User: The target is a DUF1311 domain-containing protein from Gammaproteobacteria: MKVWIFTLLGMLTLDTAQVWANGVSQGYTQCMNNSYGKISQSQKCIKTEQKAQTKRLKKHYKAYVKRSAGNASNIQQQHQLWENRVKQRCYLSTQSDFAALQRAQCVLLQTAERADYYQGQFVGIK

The starting design is a 92-residue minibinder: RLQMIIWLYRLVKNNPLSLQDEIDAAQFMIQLTQQLIQQLRQMTDRRQRRRIARRAIRSVERLIRILTDPALRELRRQLRQLVRQLRRILRQ

This is the structural model for those sequences.
Amino acid sequence: MKVWIFTLLGMLTLDTAQVWANGVSQGYTQCMNNSYGKISQSQKCIKTEQKAQTKRLKKHYKAYVKRSAGNASNIQQQHQLWENRVKQRCYLSTQSDFAALQRAQCVLLQTAERADYYQGQFVGIK
Amino acid sequence: RLQMIIWLYRLVKNNPLSLQDEIDAAQFMIQLTQQLIQQLRQMTDRRQRRRIARRAIRSVERLIRILTDPALRELRRQLRQLVRQLRRILRQ
């Protein structure tokens, strides 16, 4: 029981520290470190994290739209423009495994950053 | 951003890349390092800022040493300029 309590406190401490590392999860960071720069393993890390970050983005985007009733249309338009900007910012013409990985990493980081942006609208208001 | 800088160096080190891939990697490293420098200038924890800057310098310098193609000369110059900025942060 006491060991279990210390483990829970450790998890709460990690949650507090994660405020400084908002964006991609620690699991993603560990996965990428364990990939040691190998393309196929890095692709798996990115794919898994992209699913999680897309879900997080959708959650916070919907909440932000709901709280901004009179401004919802503008927020939705800005979201569409953001999606188009990601395509342009992450564009690489090269058709290699490296370029595909780099493009996926770029999209992931943009997704996580936008999810933080929508999430931060709550923290900054309250 | 530091972990992505380290990862990118390892990616370039551990995989055979075409010249165009090396160009793309160097450009991506420039972007990552610029963003890291912006973040470091805003940090208040001096010890952590110095530790992150030192580790970033190591990875960027290692990348410069393996990107040897003459076509990458200007990109290496830009990376060296970013290393100098990181060294200024290290001295603060």
């Amino acid at each position: 029981m006491k060991v279990w309590i210390f483990t829970l406190l450790g998890m709460l401490t990690l949650d507090t520290a994660q405020v400084w590392a908002n964006g991609v999860s620690q699991g993603y960071t560990q996965c990428m470190n364990n990939s040691y720069g190998k393309i196929s393993q890095s692709q798996k890390c990115i794919k898994t994290e992209q699913k999680a970050q897309t879900k997080r983005l959708k959650k916070h985007y919907k909440a932000y739209v709901k709280r901004s009733a009179g401004n919802a249309s503008n927020i939705q338009q800005q979201h569409q423009l953001w999606e188009n900007r990601v395509k342009q910012r992450c564009y690489l013409s090269t058709q290699s495994d490296f370029a595909a990985l780099q493009r996926a990493q770029c999209v992931l980081l943009q997704t996580a950053e936008r999810a933080d942006y929508y999430q931060g609208q709550f923290v900054g208001i309250k | 951003r530091l972990q992505m800088i380290i990862w990118l160096y390892r990616l370039v080190k551990n995989n055979p890349l075409s010249l165009q891939d090396e160009i793309d990697a160097a450009q991506f490293m420039i972007q990552l390092t610029q963003q890291l420098i912006q973040q470091l200038r805003q940090m208040t924890d001096r010890r952590q800022r110095r530790r992150i800057a030192r580790r970033a310098i190591r990875s960027v310098e290692r990348l410069i040493r393996i990107l040897t193609d003459p076509a990458l000369r200007e990109l290496r110059r830009q990376l060296r300029q970013l290393v100098r900025q990181l060294r200024r942060i290290l001295r603060q």

How does it sit on the target?

Expert: The structures and binding effects here are all computed, not measured. The binder leans on the target with its first two helices. On helix 1, Trp7 lies among the target's Met32, Ser42, Leu101 and Gln105, while Asn14 and, just past the helix, Asn15 hydrogen-bond to the target backbone at Tyr36 and Gly37. The binder's Leu8, Leu11, Leu17, Asp21 and Ala25 gather around the target's Phe98. On helix 2, Asp21 and Asp24 hydrogen-bond to Ser96 and Thr94, respectively, in a target loop.

User: Is the candidate with serine in place of the binder's Arg1 a better binder than the starting design?

Expert: Yes, it is predicted to bind better, and it becomes the baseline. Neither residue makes a lasting target contact from this position at the tip of the chain. The binder shifts and its Gln3 meets the target's Asn33, so the benefit may be indirect.

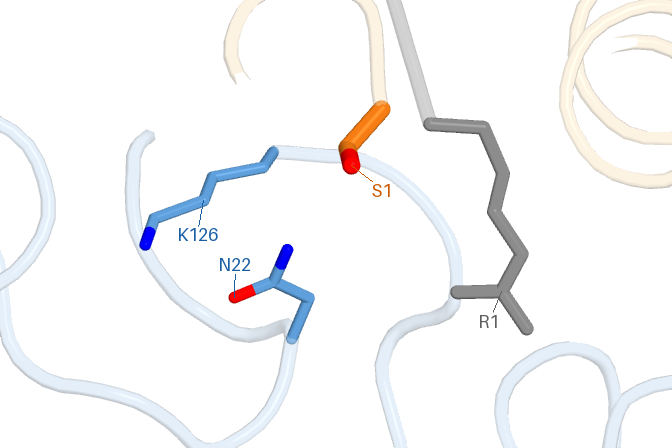
Serine in place of Arg1, with the old side chain in gray, the new one in orange and the target's Asn22 and Lys126 in blue. Dashes in these pictures mark polar contacts in a single prediction; the text counts only contacts that most of the models share.

User: Should glutamate in place of Asp21 be considered a gain-of-binding substitution?

Expert: No, it is predicted to lose binding, so Asp21 stays. Glutamate keeps the hydrogen bond to the target's Ser96 and the contact with Phe98, and also reaches Thr94. The charge is unchanged, which suggests that the extra length fits poorly against this loop and nudges the binder out of position.

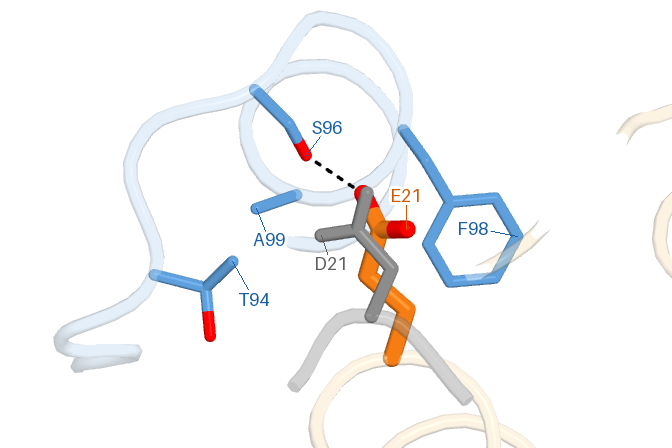
Glutamate in place of Asp21, with the target's Thr94, Ser96 and Phe98.

User: Is complex formation favoured or disfavoured by valine in place of Leu11?

Expert: Strongly favoured in the predictions, and Val11 joins the baseline. From helix 1, leucine touches the target's Gly37, Ile39, Phe98 and Leu101, whereas valine here keeps only Gly37 and Phe98. The binder resettles, and its Asn15 gains a hydrogen bond to the backbone of the target's Ile39. A smaller hydrophobic side chain may let the helix seat more comfortably.

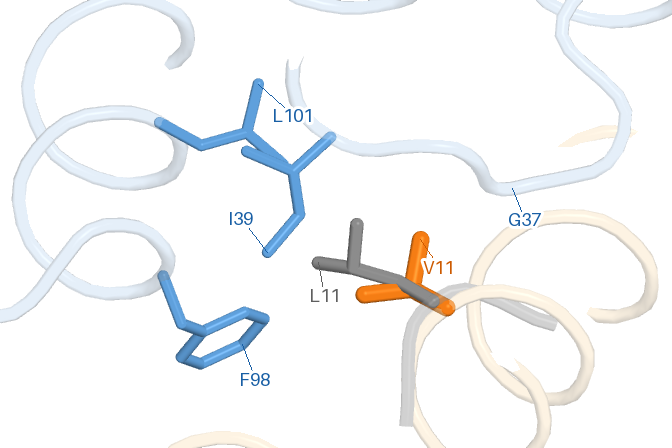
Valine in place of Leu11, with the target's Gly37, Ile39, Phe98 and Leu101.

User: Does methionine in place of Asp24 make a better binder than the baseline?

Expert: No, they are predicted to be on par, and Asp24 stays. In the baseline, this helix 2 aspartate only grazes the target's Thr94, Phe98 and Gln102. Methionine lies against Leu92 and Phe98, suitable partners for a nonpolar chain, but the pose changes and no net benefit appears.

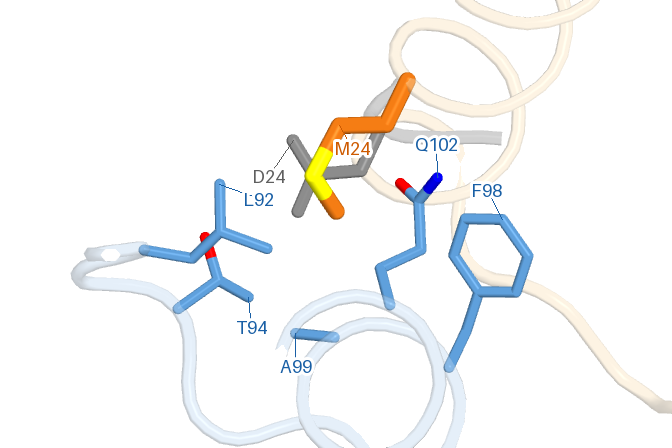
Methionine in place of Asp24, with the target's Leu92, Thr94, Phe98 and Gln102.

User: Does glutamate in place of Gln35 count as a gain of binding?

Expert: No, the computed effect is neutral, so Gln35 remains. This helix 2 glutamine hydrogen-bonds to the backbone of the target's Lys2, while glutamate finds no regular partner. That bond appears to be dispensable.

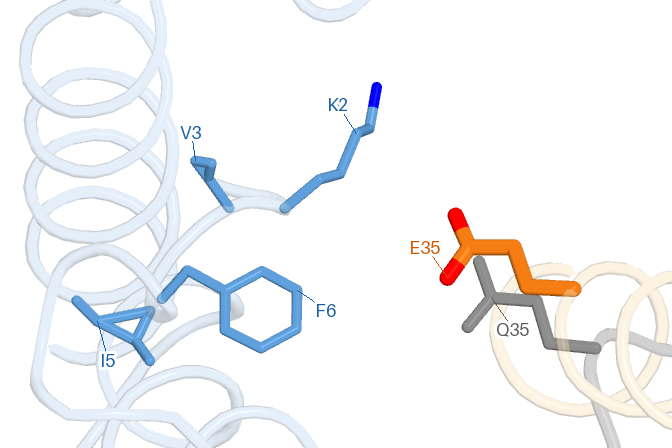
Glutamate in place of Gln35, with the target's Lys2, Val3, Ile5 and Phe6.

User: Does valine in place of Trp7 favour or disfavour the complex?

Expert: It is predicted to disfavour it, and the baseline is unchanged. Tryptophan touches the target's Met32, Ser42, Leu101 and Gln105 and hydrogen-bonds to Ser42. Valine reaches only Met32, probably leaving the site underfilled. As the binder moves, its Arg10 leaves the target's Tyr36 and its Asn15 loses the bond to Ile39. Contacts gained by the binder's Asp24 and Phe28 do not compensate.

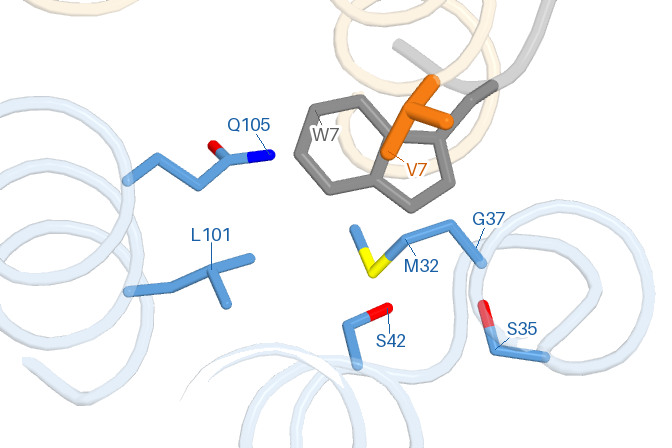
Valine in place of Trp7, with the target's Met32, Ser42, Leu101 and Gln105.

User: Is the candidate with methionine in place of Ser1 a better binder?

Expert: No, the predictions put it level with the baseline, which keeps Ser1. Methionine reaches the target's Trp20, whereas serine has no settled contact. A contact from the presumably mobile end of the chain may be worth little.

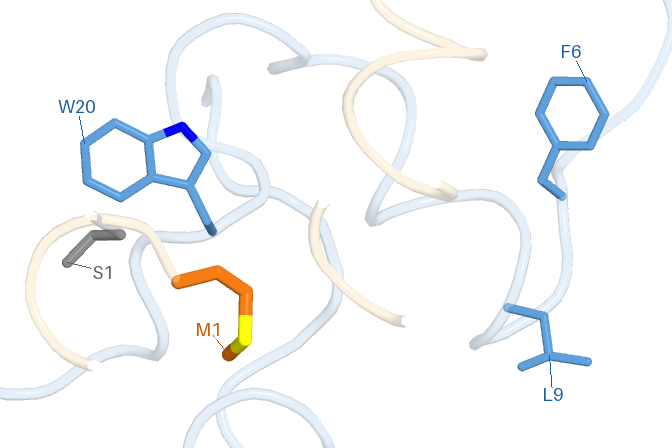
Methionine in place of Ser1, with the target's Phe6, Leu9 and Trp20.

User: Is phenylalanine in place of Trp7 a gain-of-binding substitution?

Expert: Yes, it is predicted to gain binding, and Phe7 is carried forward. It gives up tryptophan's hydrogen bond to the target's Ser42 and the contact with Gln105, but still touches Met32, Ser42 and Leu101 and adds Trp20 and Gly37. In the adjusted pose, the binder's Met4 also meets Trp20, its Val11 reaches Ile39, and its Asp24 hydrogen-bonds to Thr94. Taken with the valine result, this suggests that a well-fitting aromatic ring matters more here than the bond to Ser42.

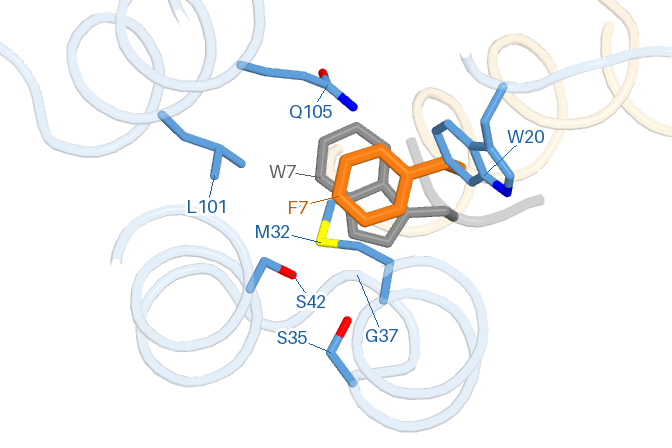
Phenylalanine in place of Trp7, with the target's Trp20, Met32, Gly37, Ser42 and Leu101.

User: Is complex formation favoured or disfavoured by phenylalanine in place of Ile52?

Expert: Neither, according to the predictions, so Ile52 stays. On helix 3, isoleucine just brushes the target's Asp15, while phenylalanine rests against Leu14. Meanwhile the binder's Gln3 and Met4 lose the target's Trp20, so the gain and losses may cancel.

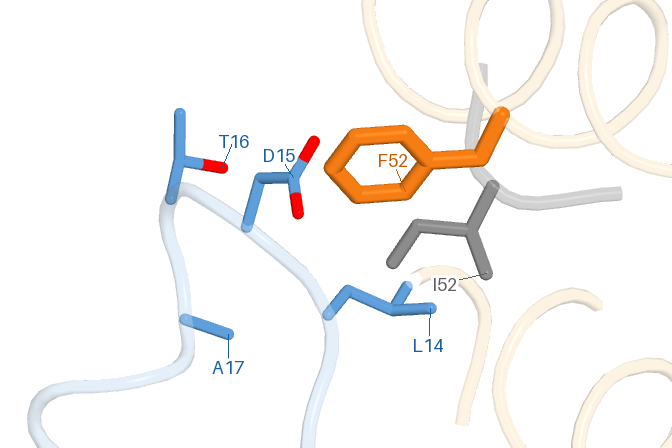
Phenylalanine in place of Ile52, with the target's Leu14 and Asp15.

User: Does leucine in place of Arg10 give a better binder?

Expert: No, their modelled binding is about equal, and Arg10 is kept. Both side chains lie against the target's Tyr36 from helix 1, although the binder's Gln3 slips off the target's Trp20 in this candidate. The tyrosine ring seems to need a hydrocarbon surface more than a positive charge.

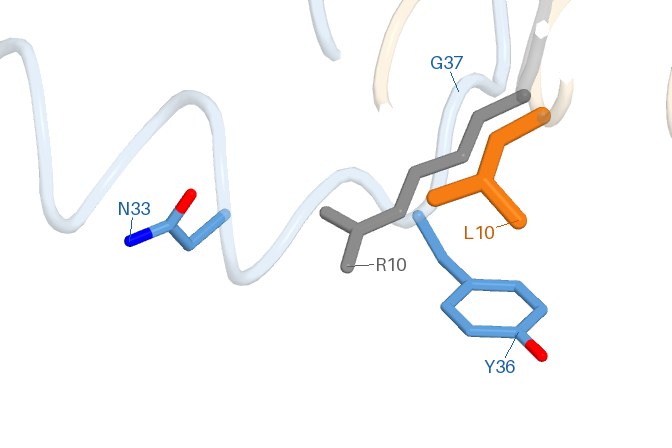
Leucine in place of Arg10, with the target's Asn33, Tyr36 and Gly37.

User: Should asparagine in place of Asp21 be considered a gain of binding?

Expert: No, a large loss is predicted, and Asp21 stays. The pose changes, yet asparagine still hydrogen-bonds to the target's Ser96 and touches Phe98, so the contacts do not explain the loss. Asparagine is about the size of aspartate but neutral, which points to the negative charge, though no charged partner is evident.

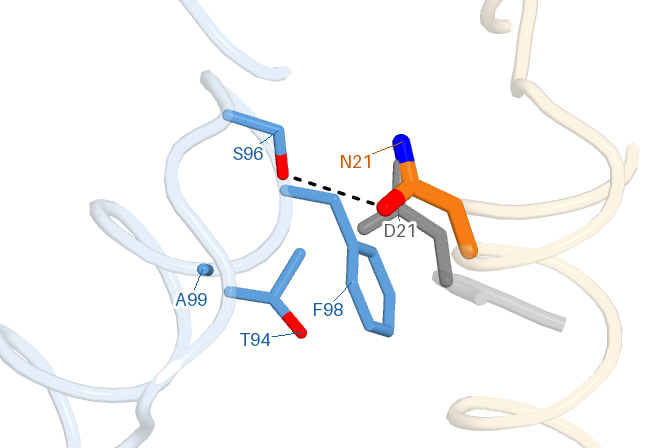
Asparagine in place of Asp21, with the target's Thr94, Ser96 and Phe98.

User: Does valine in place of Leu8 favour or disfavour complex formation?

Expert: Neither; formation is expected to be unaffected, and Leu8 remains. Either hydrophobic residue reaches the target's Phe98 from helix 1. Other contacts are traded, apparently evenly: the binder's Gln3 and Met4 leave the target's Trp20, Met4 exchanges Leu109 for Gln105, Asn15 meets Lys38, and Asp21 bonds to the backbone of Asp97.

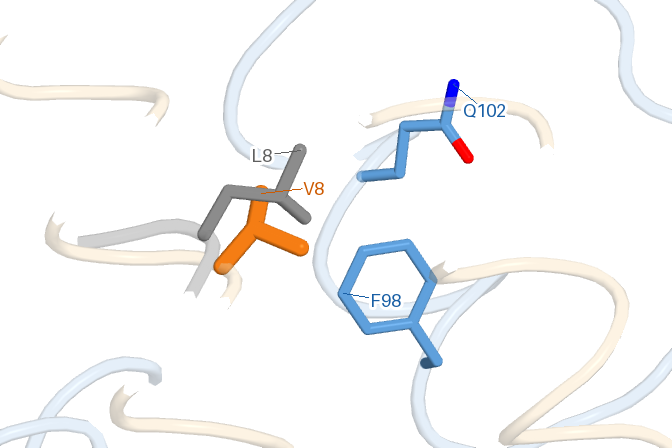
Valine in place of Leu8, with the target's Phe98 and Gln102.

User: Is the candidate with isoleucine in place of Asp21 a better binder than the baseline?

Expert: No, it is predicted to be a far poorer binder, so Asp21 is retained. Isoleucine touches the target's Phe98 but has no charge, and its side chain cannot hydrogen-bond to Ser96. Helix 1 also resettles, gaining some contacts while its Met4, Phe7 and Arg10 lose the target's Trp20, Gly37 and Tyr36, respectively. Together with glutamate and asparagine, this implies that position 21 needs a side chain both short and acidic.

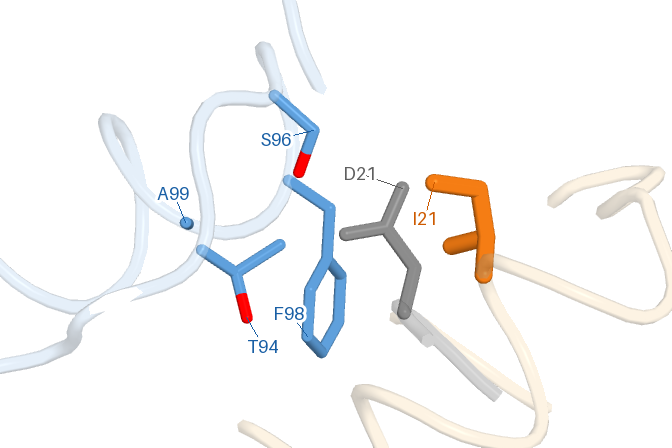
Isoleucine in place of Asp21, with the target's Thr94, Ser96 and Phe98.

User: Does the binder gain binding with tyrosine in place of Leu2?

Expert: No, the predicted effect is neutral, and Leu2 stays. Neither residue engages the target consistently from this spot on helix 1, which probably explains the tolerance.

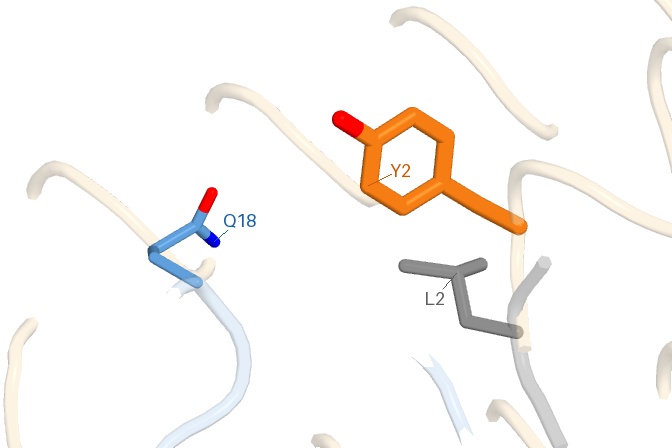
Tyrosine in place of Leu2, with the target's Gln18.

User: Is the complex favoured or disfavoured by lysine in place of Arg10?

Expert: Neither, as computed, so the baseline keeps Arg10. Lysine, also long and positive, preserves the contact with the target's Tyr36. As with leucine, its hydrocarbon portion seems to be enough.

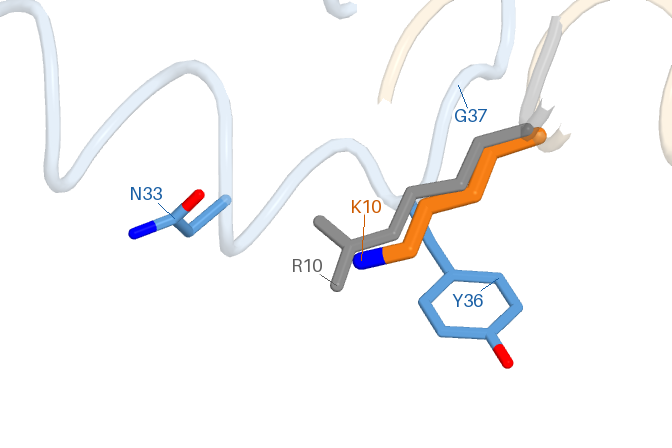
Lysine in place of Arg10, with the target's Asn33, Tyr36 and Gly37.

User: Does glutamine in place of Met43 make a better binder?

Expert: No, candidate and baseline are predicted to be on par, and Met43 stays. The pose moves, but neither residue holds a target contact from this binder loop, so its polarity seems to matter little.

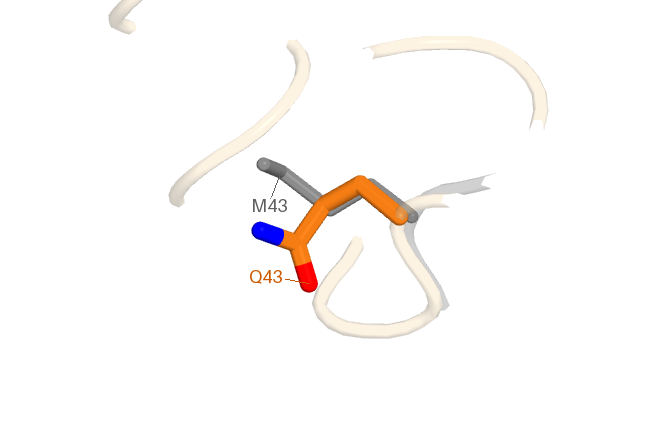
Glutamine in place of Met43, with the old binder laid onto the new pose and no target residue close enough to be drawn.

User: Which design ranks best overall?

Expert: The best has serine in place of Arg1, phenylalanine in place of Trp7 and valine in place of Leu11. It is predicted to bind far better than the starting design, and its interface is modelled with confidence.

Its sequence is: SLQMIIFLYRVVKNNPLSLQDEIDAAQFMIQLTQQLIQQLRQMTDRRQRRRIARRAIRSVERLIRILTDPALRELRRQLRQLVRQLRRILRQ

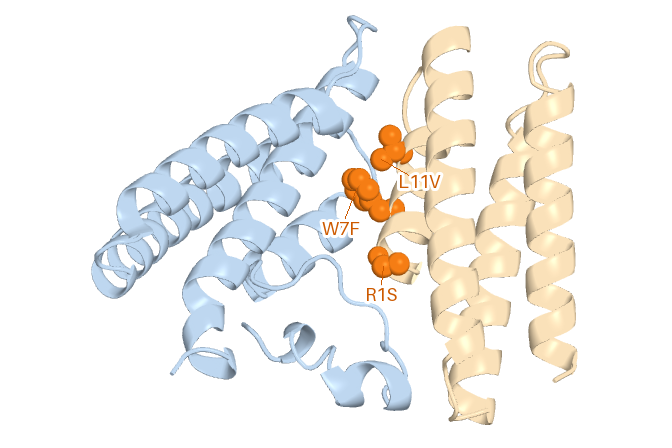
The whole final complex, with the target in pale blue, the binder in pale orange and the substituted Ser1, Phe7 and Val11 side chains as orange spheres.

User: What does this target want from a binder?

Expert: The predictions favour well-sized hydrophobic side chains on helix 1. Position 7 prefers an aromatic ring among the target's Trp20, Met32 and Leu101, with phenylalanine ahead of tryptophan. Position 11 does much better with compact valine than with leucine. Nearby, the binder's Asn14 and Asn15 hydrogen-bond to the target backbone, and its Leu8, Leu17, Ala25 and Phe28 help enclose the target's Phe98, though of these only Leu8 is varied. On helix 2, the predictions favour aspartate at position 21, bonded to the target's Ser96.

Elsewhere there is more freedom. Position 8 accepts leucine or valine, position 10 accepts arginine, lysine or leucine, and position 1 accepts serine or methionine. Added hydrophobic contact at positions 24 and 52 brings no predicted gain. The choices to avoid are arginine at position 1, a side chain as small as valine at position 7 and, above all, the loss of Asp21, where lengthening the side chain weakens predicted binding and neutral replacements weaken it far more.